Biochemist: The target is a Micromonosporaceae kinase, or possibly one domain of it: MADYLVLVNGLPGSGKTTLANQLASAMDVPLICKDVLKEAMAAALPGIPTTAFGVVASQAMWELAAATHGLVILESWWFKPRDLGYVHDGLRRCASPAAIEIWCDVPASLARERYRNRRRAALYNDDRQLAESWPRWAAEAEPLGVAARIMVRTDRPVPVAKLVDEISTTFGLP

The starting minibinder is: SKEKFEGMSLSEIVLEFIRNLIEAKKIGSKEERDKAAQEAKAQLVIGLKVLDKNVEDEQAKKLADELIEIVRSL

Predicted structure:
Amino acid sequence: MADYLVLVNGLPGSGKTTLANQLASAMDVPLICKDVLKEAMAAALPGIPTTAFGVVASQAMWELAAATHGLVILESWWFKPRDLGYVHDGLRRCASPAAIEIWCDVPASLARERYRNRRRAALYNDDRQLAESWPRWAAEAEPLGVAARIMVRTDRPVPVAKLVDEISTTFGLP
Amino acid sequence: SKEKFEGMSLSEIVLEFIRNLIEAKKIGSKEERDKAAQEAKAQLVIGLKVLDKNVEDEQAKKLADELIEIVRSL
């Protein structure tokens, strides 16, 4: 089971994937990105509705985290009204490790523009998600609050070395 | 074979594969670990084809390889 979890959370388009990759590289630790798993499933399973992949990708991510040792970084959009219970279940599955939530803090309008401007080859519902989900996401997006929290402004360059030091200090690591 | 996958959900098929990879990682011999991972990969392809007749072997193998790489990084 993982001894330490870093949860990188934020709206779609908030820069969380970029930050998670920078952290994983700087700390030399595994990274599990939910969207990487979703896209791989969508490519393999063209006959399955894409709405099924989010749940399976989330279950796969937590199964993998439960099988690790040391520190692992998990990156996902966790919407608290929808996902809080699932994250609590995931943390229990990992035997309640020491955890940090990193919240990628940007204005929702900037995140929306970045999300709209991306192309996702395997996922057909991005425009629908903008029309149906974004108003509620923008109004209610906040950290899950399940762990020690670090707010990171991702609308400007992130001082990754200082962030690594803050994570290490919070976990009591050298 | 194919019979064990009938009635399994996507979640059940994928999670069984991941668990088999995690168990394979515990094997001390590299050659036996690689054989176990290859057997699990073959089973994943069969399971996905039972679930969805449109699955192509190459794409199912790419999904397996992505998960194998993640497990190896852990």
């Amino acid at each position: 089971m993982a001894d330490y979890l870093v949860l990188v959370n934020g709206l779609p388009g908030s820069g969380k994937t970029t930050l998670a990759n920078q952290l994983a590289s700087a700390m030399d630790v595994p990274l599990i990105c939910k969207d990487v798993l979703k896209e791989a499933m969508a490519a393999a399973l063209p006959g399955i509705p894409t709405t099924a992949f989010g749940v399976v990708a989330s279950q796969a991510m937590w199964e993998l985290a439960a099988a690790t040792h040391g520190l692992v970084i998990l990156e996902s959009w966790w919407f608290k009204p929808r996902d809080l219970g699932y994250v609590h279940d995931g943390l229990r599955r990992c035997a309640s490790p020491a955890a940090i939530e990193i919240w990628c803090d940007v204005p929702a309008s900037l995140a929306r523009e970045r999300y709209r401007n991306r192309r996702r080859a395997a996922l057909y519902n991005d425009d629908r998600q903008l029309a149906e989900s974004w108003p509620r996401w923008a109004a209610e997006a906040e950290p899950l609050g399940v762990a020690a929290r670090i707010m990171v402004r991702t609308d400007r360059p992130v001082p990754v070395a200082k962030l690594v030091d803050e994570i290490s200090t919070t976990f009591g690591l050298p | 074979s194919k019979e064990k996958f009938e009635g399994m959900s996507l979640s059940e098929i994928v999670l069984e594969f991941i668990r088999n990879l995690i168990e394979a990682k515990k094997i001390g011999s590299k050659e036996e670990r690689d054989k176990a991972a290859q057997e699990a990969k073959a089973q994943l392809v069969i399971g996905l084809k039972v679930l969805d007749k449109n699955v192509e072997d190459e794409q199912a193998k790419k999904l397996a390889d992505e998960l194998i790489e993640i497990v190896r990084s852990l």

Where do they meet?

Structural biologist: Binder helices 1 and 3 cover a largely nonpolar, helical patch including target A40, M41, V56, A60 and L64, bordered by the charged E63. Binder helix 2 and the following loop meet the target's L45–I48 loop. Every structure and binding outcome here is computed, not measured.

Biochemist: The opening round combines R19K, L51F and D52E. Binder R19 forms a salt bridge with target E63, L51 and D52 touch target I48, and D52 hydrogen-bonds to target G47's backbone. Is predicted affinity intact?

Structural biologist: No, it drops sharply, and no reliable binding mode emerges. The swaps preserve charge but alter reach and bulk; none can be blamed individually.

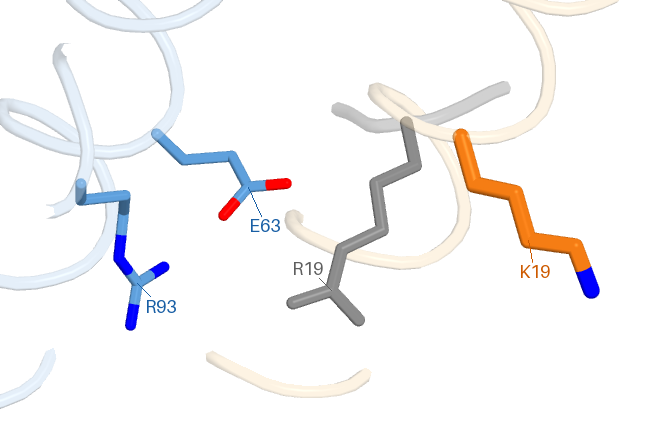
R19K laid onto the earlier pose near target E63 and R93, with the old side chain gray, the new one orange and target residues blue. Throughout, dashed lines are the polar contacts of just the one model drawn; some don't hold up in repeat predictions, and the text doesn't count them.

Biochemist: Take L74V, at the binder's tip, where leucine touches target P30, L64 and T68. Predicted gain, loss or neutral?

Structural biologist: Gain, making it the incumbent. Valine touches target P30 and I32, while binder V71 picks up target L64. The shorter side chain may let this end settle differently, though contacts are lost elsewhere.

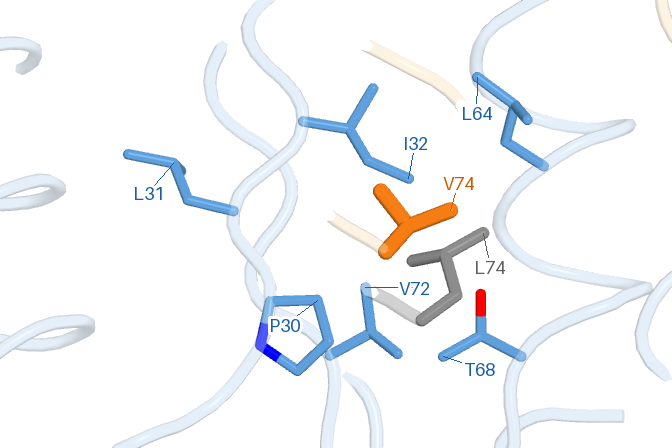
L74V among target P30, I32, L64 and T68.

Biochemist: In helix 1, binder I18 rests on target A60 and L64. Tell me plainly whether I18N helps or harms predicted binding.

Structural biologist: Harms. Asparagine keeps target L64 and hydrogen-bonds to E63, but loses A60. That bond probably cannot replace isoleucine's nonpolar fit.

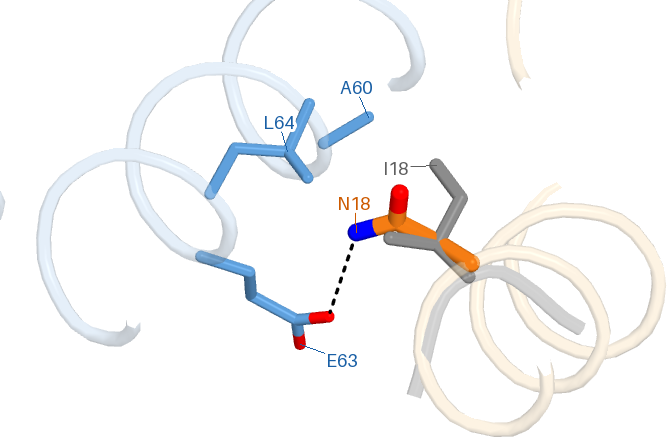
I18N beside target A60, E63 and L64.

Biochemist: Binder I22, a turn along, touches target A67. I'm curious whether I22F is expected to hold the target more firmly than the incumbent.

Structural biologist: No, less firmly. The ring reaches target L64 as well as A67, but binder V71 loses L64. The extra bulk may disturb neighboring packing.

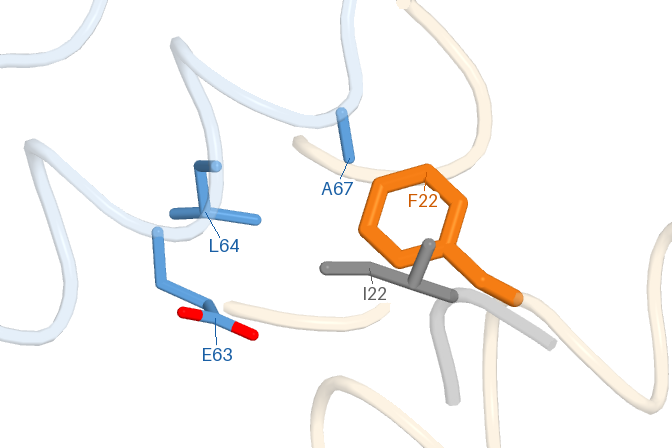
I22F near target E63, L64 and A67.

Biochemist: In helix 3, binder I70 lies against target L37. Does I70T leave modelled affinity intact?

Structural biologist: No, it drops. Threonine only grazes target L37 and L64, and is probably too small and polar for that greasy surface.

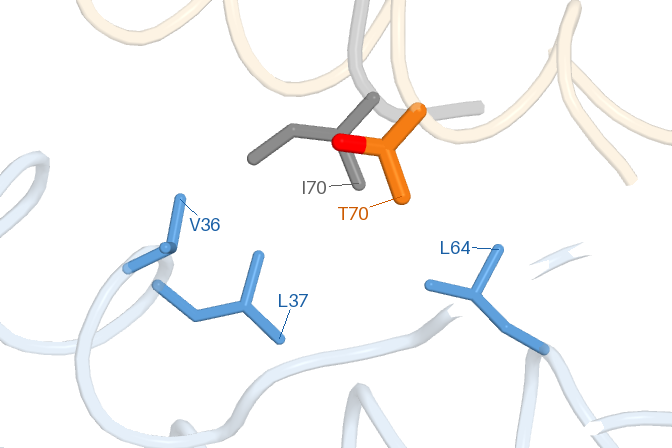
I70T near target V36, L37 and L64.

Biochemist: Now L15K, R19N and I22H together. Binder L15 touches target Q59 and A60, R19 pairs with target E63, and I22 meets target A67. How would you label the prediction?

Structural biologist: Loss, with a shifted pose. Lysine takes over the salt bridge, asparagine has no lasting partner, and histidine hydrogen-bonds to target A67's backbone. The new polar contacts apparently don't compensate, but the effects can't be separated.

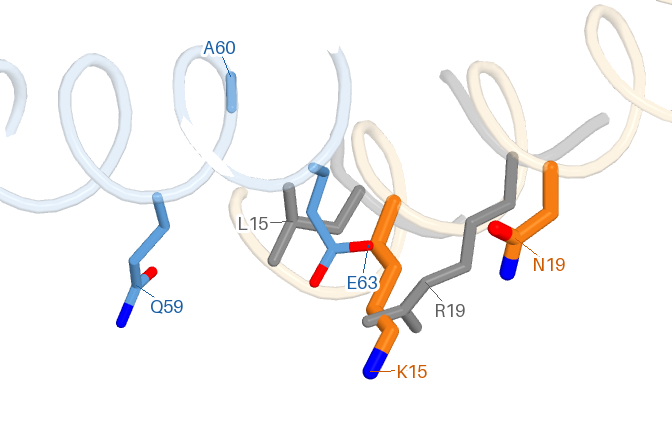
L15K and R19N with target Q59, A60 and E63.

Biochemist: Binder Q59, in helix 3, sits against target A44. Does Q59A help or harm predicted binding?

Structural biologist: Helps, and it joins L74V in the incumbent. Alanine keeps the same contact, so the contacts don't explain it. Perhaps a small, helix-favoring residue suits this nonpolar spot better than a flexible amide.

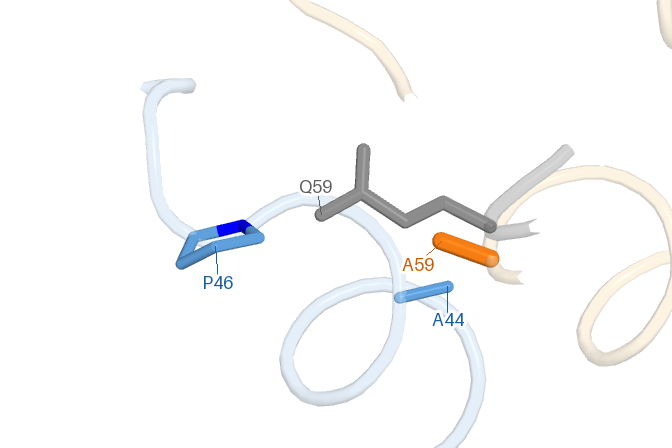
Q59A beside target A44 and P46.

Biochemist: Next come I18P, E66Q and L67W. Binder I18 touches target A60 and L64, E66 touches target A40, and L67 brushes target L37. Is the modelled hold firmer?

Structural biologist: No, far less firm. Tryptophan reaches target L37, M41 and A60, but proline only skims L64, and glutamine A40. Proline may distort helix 1, though it isn't tested alone.

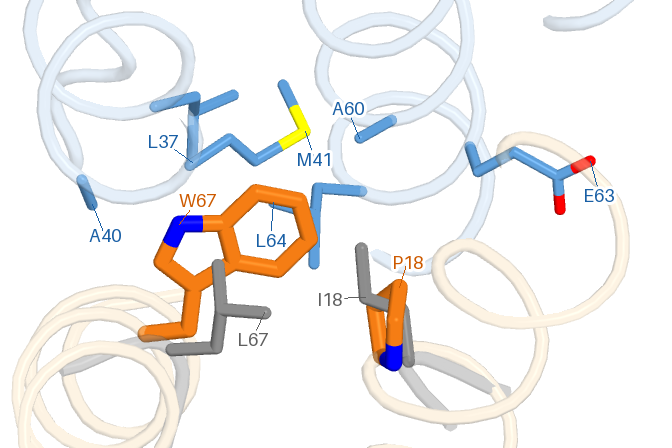
L67W and I18P with target L37, A40, M41, A60, E63 and L64.

Biochemist: Binder loop residue D52 now only brushes target I48. Does predicted affinity survive D52S?

Structural biologist: No, it plunges, and the binder can't be placed reliably. So faint a contact doesn't explain that; aspartate may help shape the binder's own loop.

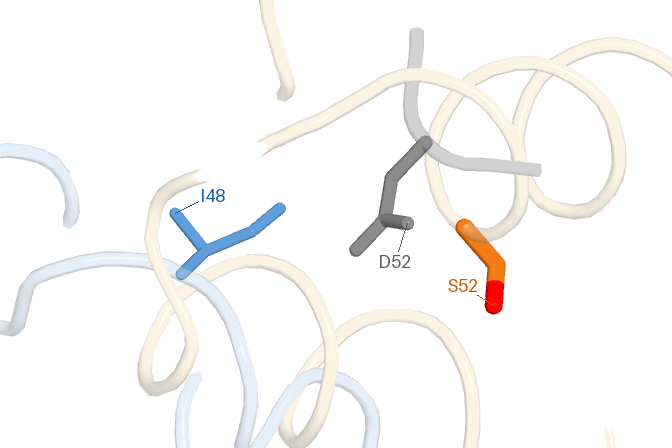
D52S laid onto the earlier pose beside target I48.

Biochemist: Label I18V, which trims the binder side chain touching target A60 and L64. Predicted gain, loss or neutral?

Structural biologist: A large loss. Valine touches target E63 and L64 but, like asparagine and proline, misses A60. Isoleucine's reach seems to matter along with its nonpolar character.

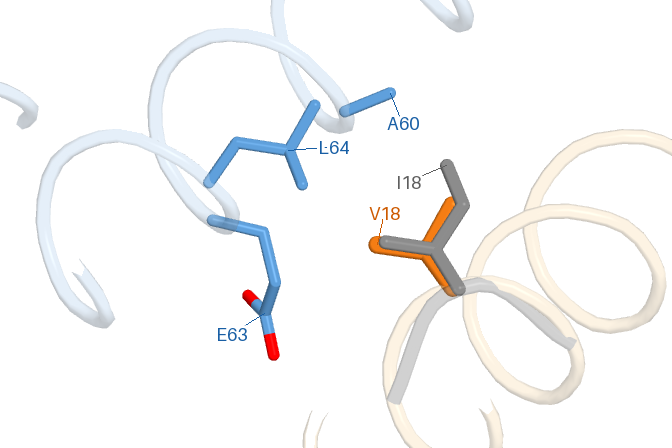
I18V beside target A60, E63 and L64.

Biochemist: Consider V55A, E56D and V74L. Binder loop residue V55 touches target L45, E56 has no regular partner, and V74 touches target P30 and I32. Plainly, does the set help or harm in the prediction?

Structural biologist: Helps, and all three enter the incumbent. A55 lightly contacts target A44, L45 and P46, D56 forms a backbone-to-backbone hydrogen bond with target A44, and L74 regains target L64 and T68. The loop may sit better, but no single swap earns the credit, especially as valine won earlier at 74.

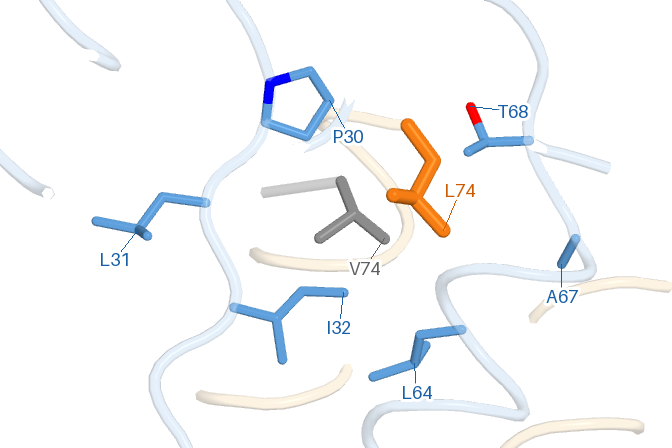
V74L among target P30, I32, L64 and T68.

Biochemist: What about L15E, L48K and I70M? Binder L15 touches target Q59 and E63, L48 covers target L45, and I70 now meets target I32 and L64. Would you expect firmer binding?

Structural biologist: No, far less firm, with no dependable predicted arrangement. Glutamate could repel target E63, and lysine puts charge against a leucine, but each swap's share is unknown.

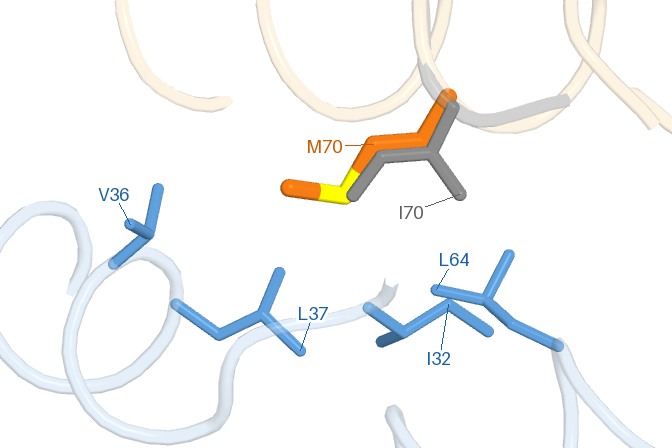
I70M near target I32, V36, L37 and L64.

Biochemist: D52S comes up again. Binder D52 now touches target L45, G47 and I48, and hydrogen-bonds to G47's backbone. Is computed affinity intact?

Structural biologist: No, it falls steeply, again without a trustworthy pose. Serine fares badly whether aspartate's contacts are faint or extensive, which fits a role in organizing the loop.

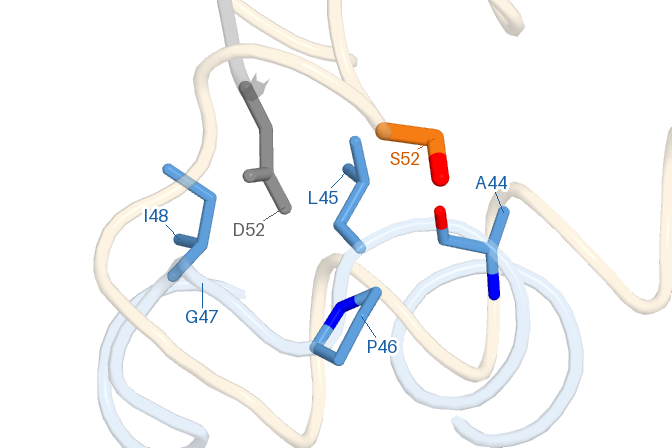
D52S laid onto the earlier pose along target A44 through I48.

Biochemist: I70E replaces the binder isoleucine against target I32 and L64. Which label does the prediction give?

Structural biologist: Loss. Glutamate touches both residues, but probably pays for placing charge among nonpolar side chains. Threonine pointed to the same preference.

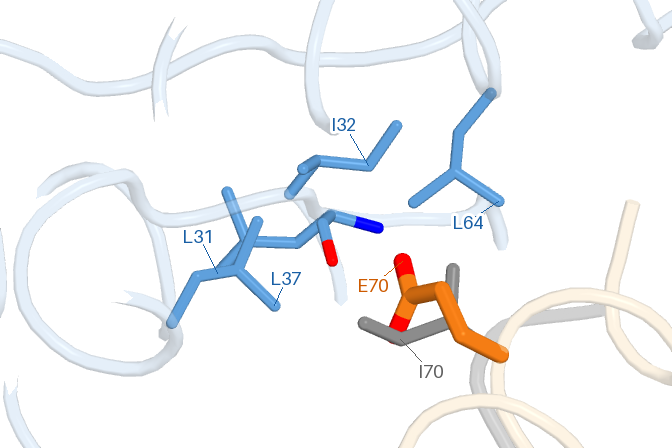
I70E among target L31, I32, L37 and L64.

Biochemist: Take S11T, L51P and L63N. Binder S11 hydrogen-bonds to target Q59, L51 touches target I48, and L63 covers target A40 and M41. Do they help or harm modelled binding?

Structural biologist: They harm it greatly, leaving the binder's placement uncertain. Proline could disrupt helix 2 and asparagine could weaken nonpolar packing, but neither is isolated.

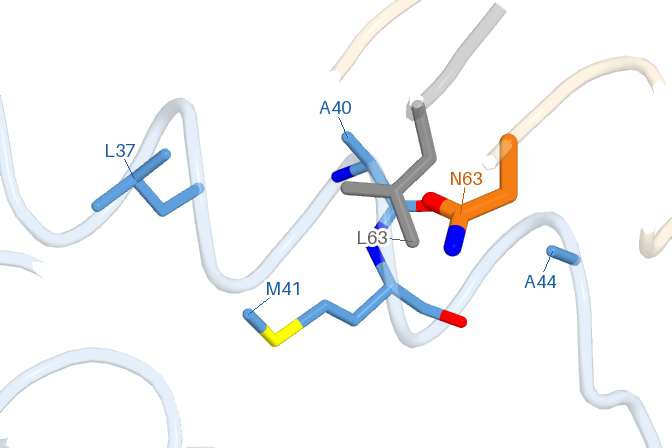
L63N near target L37, A40, M41 and A44.

Biochemist: Which design comes out best overall?

Structural biologist: The one carrying V55A, E56D and Q59A, with L74 restored. Its interface is confidently modelled, and it is predicted to bind far better than the start: SKEKFEGMSLSEIVLEFIRNLIEAKKIGSKEERDKAAQEAKAQLVIGLKVLDKNADDEAAKKLADELIEIVRSL

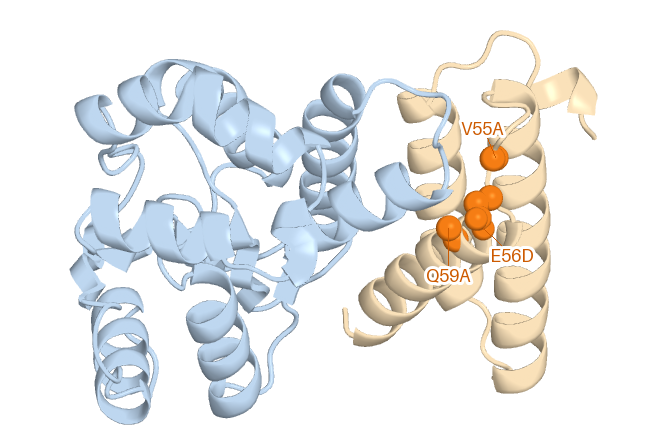
The final complex, target pale blue and binder pale orange, with side chains that differ from the start as orange spheres.

Biochemist: So what does this target want?

Structural biologist: The predictions favor nonpolar side chains of the right size: isoleucine at binder 18 against target A60 and L64, at 22 against A67, and at 70 against I32 and L64. They favor alanine at binder 59 facing target A44, aspartate at 52 by the target's loop, and, only as a set, A55, D56 and L74, although valine also serves at 74.

Binder L10, V14, L15, L48, L51, L63 and L67 complete the nonpolar face, while S11 and R19 pair with target Q59 and E63; none is tested alone. The predictions disfavor shortening binder 18, serine at 52, an aromatic ring at 22, polar residues at 18 or 70 and, more tentatively, prolines in the helices.